Designing a nanobody against a YbaB/EbfC family protein

A phenylalanine at the very end of the target chain marks this binding site, which also takes in a helix face and a short strand. The target is a YbaB/EbfC family nucleoid-associated protein from Victivallis. All structures and binding effects here come from prediction, and none from laboratory measurement.

Target sequence: MSKAKDIQANLKKFKEEMPTMEFSASSAGNLVKVTVSGDFMVKGVEIAPDANLNAAELQEAVLFATNSALIAAKAAAQAKMTEVTGGLGMDLPGIF

Starting nanobody: QVQLVESGGGLVQAGGSLRLSCAASGRSIRINAWGWFRQAPGKEREFVAVVIDGAPFTDYAHSVKGRFTISRDNAKNTVYLQMNSLKPEDTAVYYCAVIAFVGGRLIDRYWGQGTQVTVSS

The two are predicted to dock like this:
Amino acid sequence: MSKAKDIQANLKKFKEEMPTMEFSASSAGNLVKVTVSGDFMVKGVEIAPDANLNAAELQEAVLFATNSALIAAKAAAQAKMTEVTGGLGMDLPGIF
Amino acid sequence: QVQLVESGGGLVQAGGSLRLSCAASGRSIRINAWGWFRQAPGKEREFVAVVIDGAPFTDYAHSVKGRFTISRDNAKNTVYLQMNSLKPEDTAVYYCAVIAFVGGRLIDRYWGQGTQVTVSS
């Protein structure tokens, strides 16, 4: 009884907290930085003001930083889910 | 394409240690994340550890925390899994996985062929 009730309360807290968490990653040389939330919304993209990148270089930097930030958010969400379920193996969609 | 070659598996007594390696190769490869997974006979593949590039993040499955350590050597495009205090329950095929892009534009997931780890009691 109490363990199931505790898990339900913790899952509610998880759902409330994850949108407030942020995860950032940067491309090489910190030329592009992307920030995402724990519920997987892209919150911002920052490009260095003096970055001298052609289109292909910019595309690569944005792809790299965005995916690194999303991977970090997915990993953190999975770790938090495991914590709140007491390790019962409730998995989020795979990181890989 | 990306090729992943795992090594370091084998037979070890309970309480022992092994170090797995996974080397990635490919023309113009850029790796976003390295992961280790394992699959025991009759079970589904499960997550073991992850390290992410461009962000300071590592994480582990609860069952291996404190015993396993993921690390990487970017100069060699290689990830490692140091496995200490091994238990028979760690017996599995261990897979390396990456999220990477090749040629600057297309990102995808790549998996190794696996290396067997057997822990005898």

Numbering runs sequentially along each chain and follows no antibody scheme. Mutations are always in the nanobody, and target residues are labelled as such.

1. Q: G35 grazes target F96, G54 makes a backbone hydrogen bond with target S26, and G104 skims target E60. What follows from G to D at position 35, G to L at 54 and G to A at 104?

A: The variant ranks far lower, with no reliable binding pose. Leucine may crowd the strand, or aspartate may put charge beside a hydrophobic ring, but the effects cannot be separated.

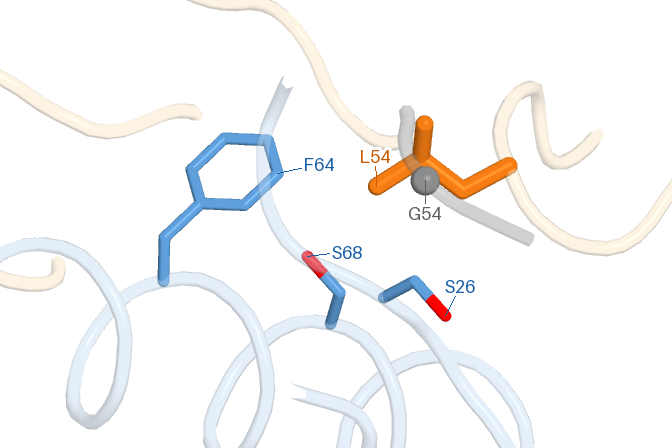
G to L at 54 near target S26, F64 and S68, with old side chains gray, new ones orange and target residues blue. In every panel, a dashed line is a polar contact in that particular model; the discussion ignores those that don't recur across predictions.

2. Q: Framework residue neighbors and A97 of CDR3 surround target F96, which A97 touches. How does A to W at position 97 fare?

A: The modelled interaction gets weaker. W97 still meets target F96, but nanobody I99 loses it, suggesting that the bulky ring displaces existing packing.

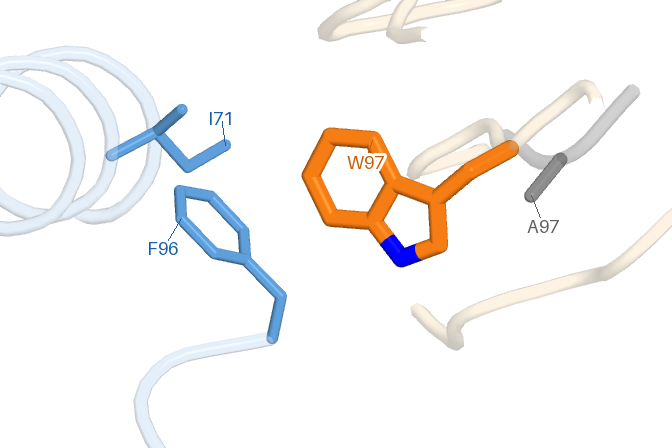
A to W at 97, with target I71 and F96.

3. Q: R30 forms a salt bridge with target E60 and lies against target F64, while A55 touches target A25. What about R to H at position 30 with A to V at 55?

A: The ranking hardly moves. H30 only brushes its partners, and V55 adds target S24. Nanobody N32 loses its packing on target F64, and F57 leaves target A76. Either the changes offset each other or the salt bridge contributes little.

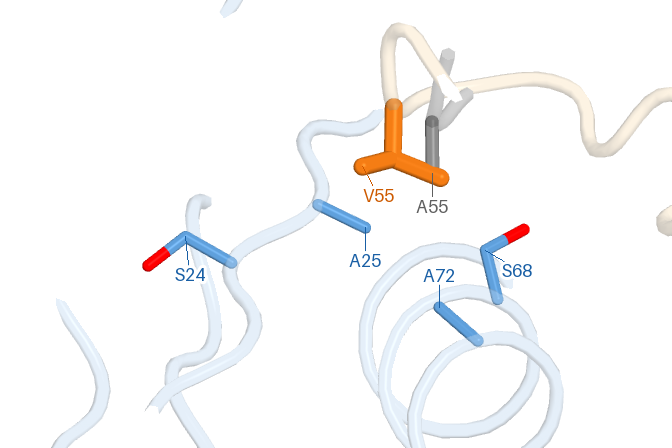
A to V at 55, with target S24, A25, S68 and A72.

4. Q: R109 rests on target F96, close to target K74. What does R to S at position 109 do?

A: It is predicted to improve binding and becomes the best design so far. S109 keeps the contact with target F96, and nanobody F37 gains target P93. Relief of repulsion between two positive charges is the likely reason.

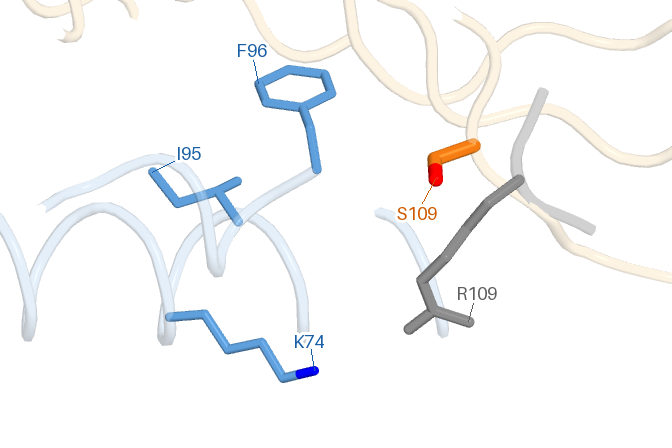
R to S at 109, with target K74, I95 and F96.

5. Q: F57 lies across target A72, A75 and A76, and L106 has no lasting target contact. What comes of F to Y at position 57 with L to G at 106?

A: The variant ranks higher, and both mutations carry forward. Y57 packs against target A75 and A76 and hydrogen-bonds to the backbone of A75, while G106 stays clear. The R30 salt bridge to target E60 re-forms, though A33 loses target F96 and F101 loses target F64. The new hydroxyl plausibly helps, but glycine may also alter the loop.

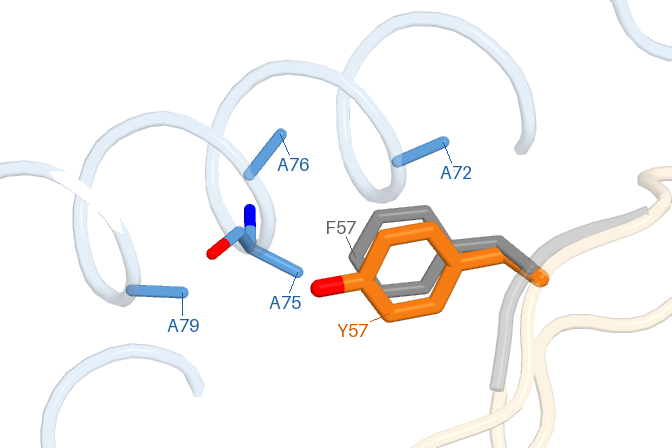
F to Y at 57, with target A72, A75, A76 and A79.

6. Q: I107 sits against target N67. How does I to P at position 107 compare?

A: Predicted binding is about the same, so isoleucine stays. P107 only grazes target N67, and nanobody A33 regains target F96. The contact at 107 seems to matter little.

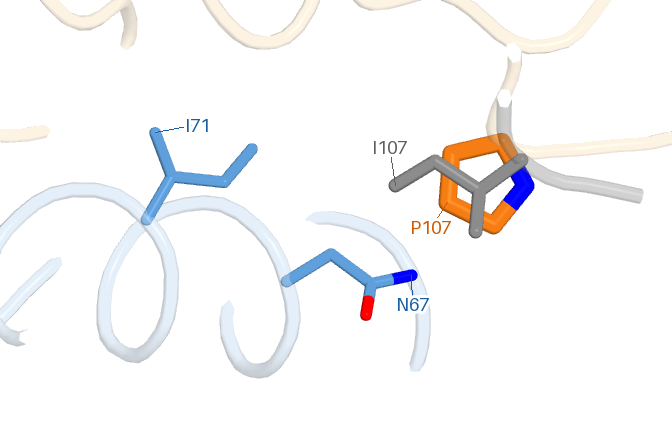
I to P at 107, with target N67 and I71.

7. Q: G54 bonds to the backbone of target S26, Y57 bonds to target A75 and covers A75 and A76, and F101 touches target L63. What happens with G to A at position 54, Y to I at 57 and F to Y at 101?

A: The modelled interaction gets much weaker. Both hydrogen bonds vanish, I57 packs only against target A72, and Y101 meets target E60 and L63. Nanobody I52 loses target S68, and A55 loses target A25. CDR2 appears to slip, perhaps for want of the ring at 57, though no mutation is isolated.

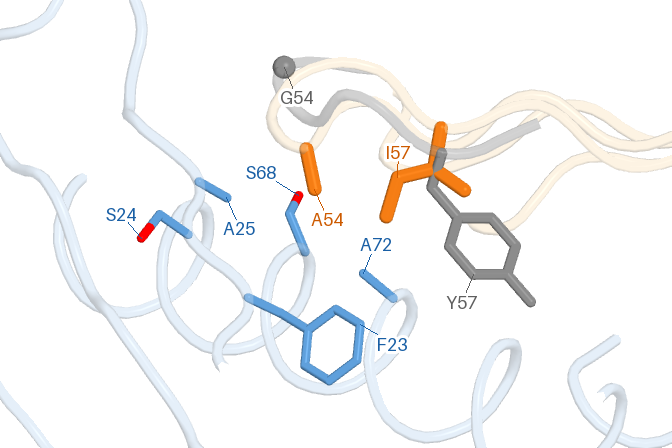
G to A at 54 and Y to I at 57, the earlier nanobody overlaid on the variant's pose, with target F23, S24, A25, S68 and A72.

8. Q: F101 contacts target L63. What is the effect of F to M at position 101?

A: The ranking is essentially level, and the mutation is not kept. M101 reaches both target L63 and F64, and nanobody A33 picks up target I71. A flexible hydrophobic chain apparently serves as well as a ring.

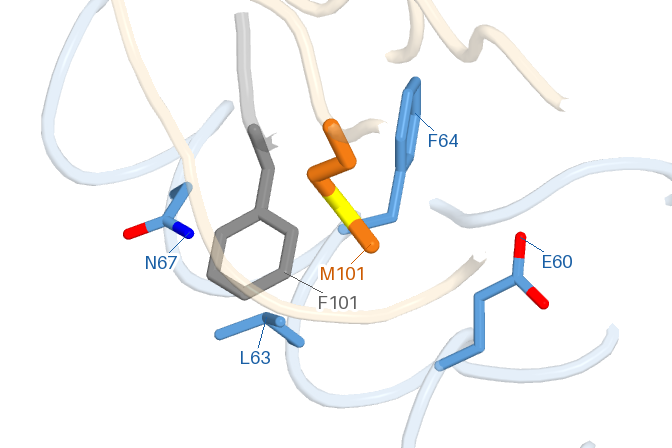
F to M at 101, with target E60, L63, F64 and N67.

9. Q: I52 packs against target S68, I71 and A72, and Y57 holds target A75 and A76. What about I to T at position 52 with Y to N at 57?

A: The pair is predicted to impair binding severely, leaving no trustworthy pose. Two smaller, more polar side chains probably cover this alanine-rich helix face poorly.

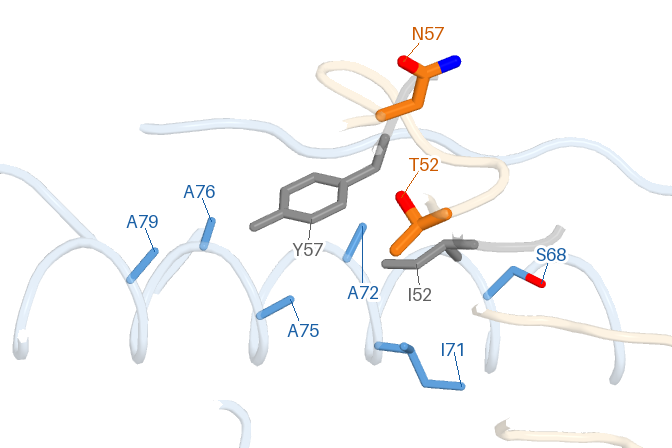
I to T at 52 and Y to N at 57, with target S68, I71, A72, A75, A76 and A79.

10. Q: G54 pairs with target S26, P56 brushes target S24, and F101 touches target L63. What results from G to A at position 54, P to D at 56 and F to M at 101?

A: The modelled interaction gets stronger, making this the best design so far. A54 keeps the backbone bond and adds target F64, D56 has no stable contact, and M101 spans target L63 and F64. Nanobody A33 regains target F96, while D53 loses target F64 and S68, and Y57 loses its bond to target A75. Methionine alone was neutral, so the gain probably involves 54 or 56. Alanine at 54 is evidently not enough to explain variant 7.

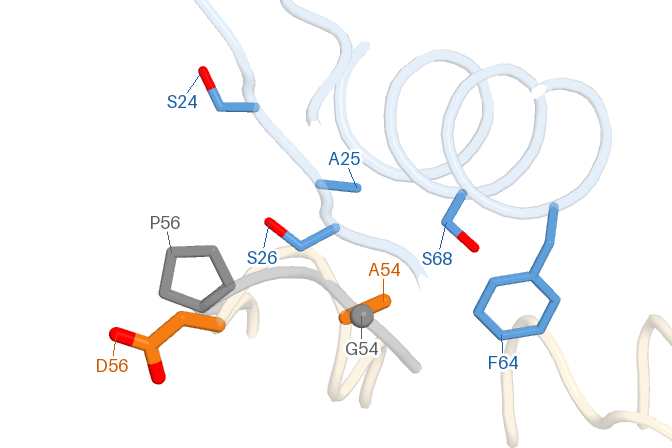
G to A at 54 and P to D at 56, with target S24, A25, S26, F64 and S68.

11. Q: I99 contacts target I71, I95 and F96, and I107 contacts target N67. How do I to K at position 99 and I to P at 107 fare?

A: Predicted binding barely changes, and neither is adopted. Both positions keep their partners. Lysine's long hydrocarbon stem may stand in for isoleucine.

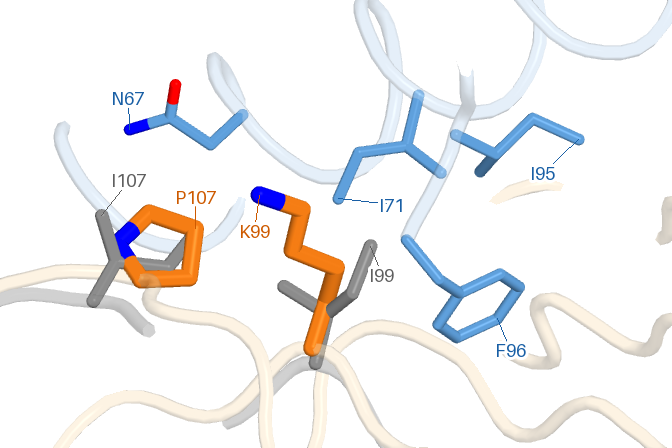
I to K at 99 and I to P at 107, with target N67, I71, I95 and F96.

12. Q: I31 skims target F64, and A54 meets target S26 and F64. Y57 covers target A72, A75 and A76, now bonding to the backbone of A76. What follows from I to M at position 31, A to Y at 54 and Y to E at 57?

A: The variant ranks much lower, and its pose is uncertain. Tyrosine may be too large at 54, and glutamate ill suited to the alanine patch, but blame cannot be assigned.

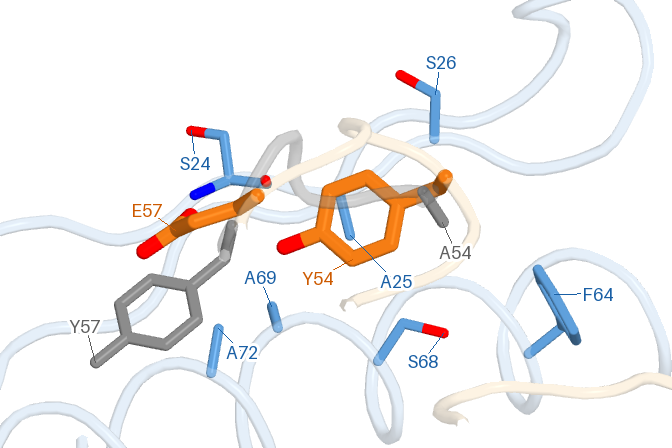
A to Y at 54 and Y to E at 57, the variant overlaid on the earlier design's pose, with target S24, A25, S26, F64, S68, A69 and A72.

13. Q: I52 touches target S68, I71 and A72, and I107 touches target N67. What about I to V at position 52 with I to P at 107?

A: The result is roughly a tie, so the best design so far stands. V52 loses target I71 but keeps the other two, and P107 retains target N67. A slightly shorter hydrophobic side chain seems adequate at 52.

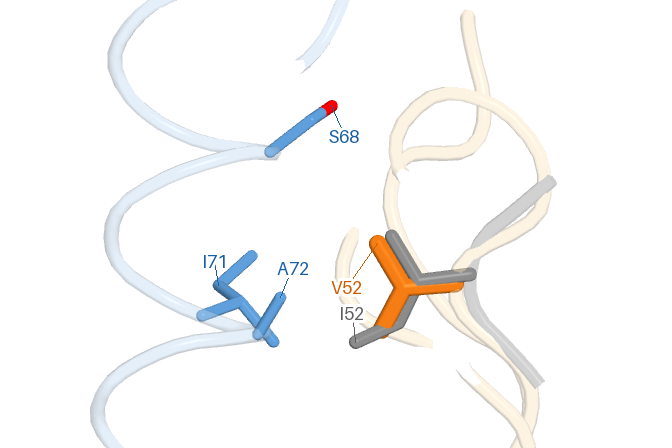
I to V at 52, with target S68, I71 and A72.

14. Q: With I52 on the same three residues, what does I to V at position 52 do alone?

A: It ranks about the same and is not kept. V52 packs only against target S68, while nanobody A33 gains target I71, possibly compensating.

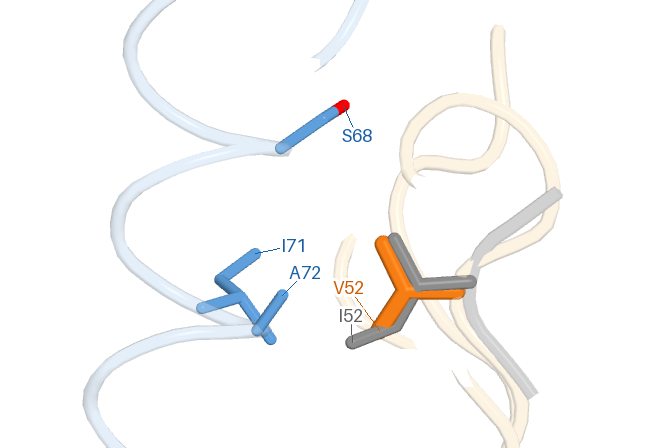
I to V at 52 as a single mutation, with target S68, I71 and A72.

15. Q: A33 rests on target F96, which V98 only grazes. What comes of A to N at position 33 with V to L at 98?

A: The pair is predicted to impair binding greatly. Yet N33 adds target I71 and a hydrogen bond to the backbone of target I95, and L98 still grazes target F96. The contacts do not explain the drop, though burying a polar amide could be costly.

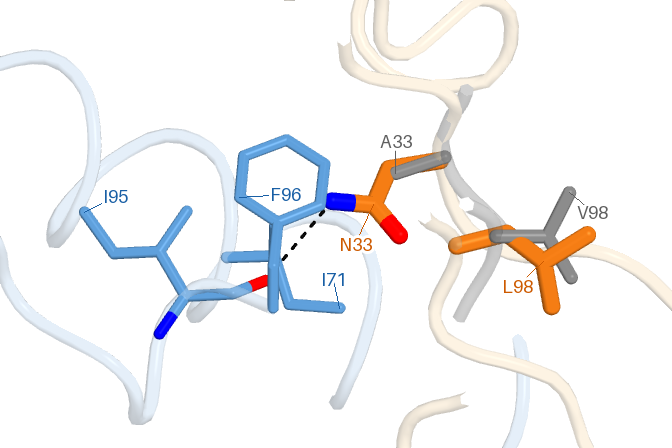
A to N at 33 and V to L at 98, with target I71, I95 and F96.

16. Q: A55 touches target A25, and I99 touches target I71, I95 and F96. What happens with A to I at position 55 and I to V at 99?

A: The modelled interaction gets far weaker. I55 adds target A72, but V99 loses target I95. Nanobody A54 loses target S26 and F64, and I52 loses target S68. Isoleucine may push CDR2 off the strand, or valine may be too short.

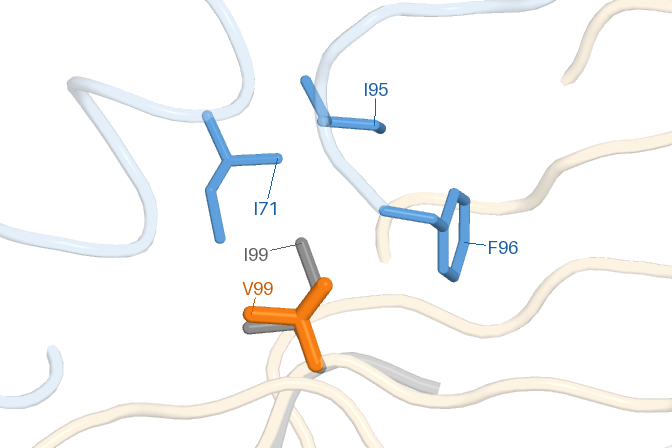
I to V at 99, with target I71, I95 and F96.

The best design overall is variant 10, which ranks far higher than the start and has a confidently predicted interface. It carries A54, D56, Y57, M101, G106 and S109.

Final nanobody: QVQLVESGGGLVQAGGSLRLSCAASGRSIRINAWGWFRQAPGKEREFVAVVIDAADYTDYAHSVKGRFTISRDNAKNTVYLQMNSLKPEDTAVYYCAVIAMVGGRGIDSYWGQGTQVTVSS

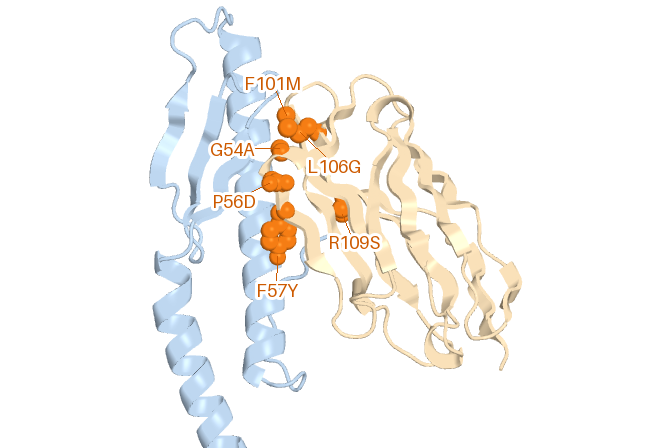
The final complex, with the target pale blue, the nanobody pale orange and side chains that differ from the start as orange spheres.

The predictions favor enclosing target F96 with nanobody A33, F37, V50, A97, I99, S109 and W111. Position 97 does better small, and 109 does better as serine than as arginine beside target K74, the clearest single gain. Position 99 seems to need enough length to reach target I95.

Along the target helix, they favor isoleucine or valine at nanobody position 52, tyrosine at 57 over the alanine patch, and methionine or phenylalanine at 101. Nanobody N32 hydrogen-bonds to target F64 and S68 but is never varied, while positions 30 and 107 appear tolerant. At the target strand, glycine or alanine at 54 can keep the backbone bond to S26.

The predictions argue against tryptophan at 97 and arginine at 109. Less certainly, since these appear only in combinations, they discourage bulk at 54, isoleucine at 55, losing the ring at 57, and polar residues at 33 or 35 beside target F96.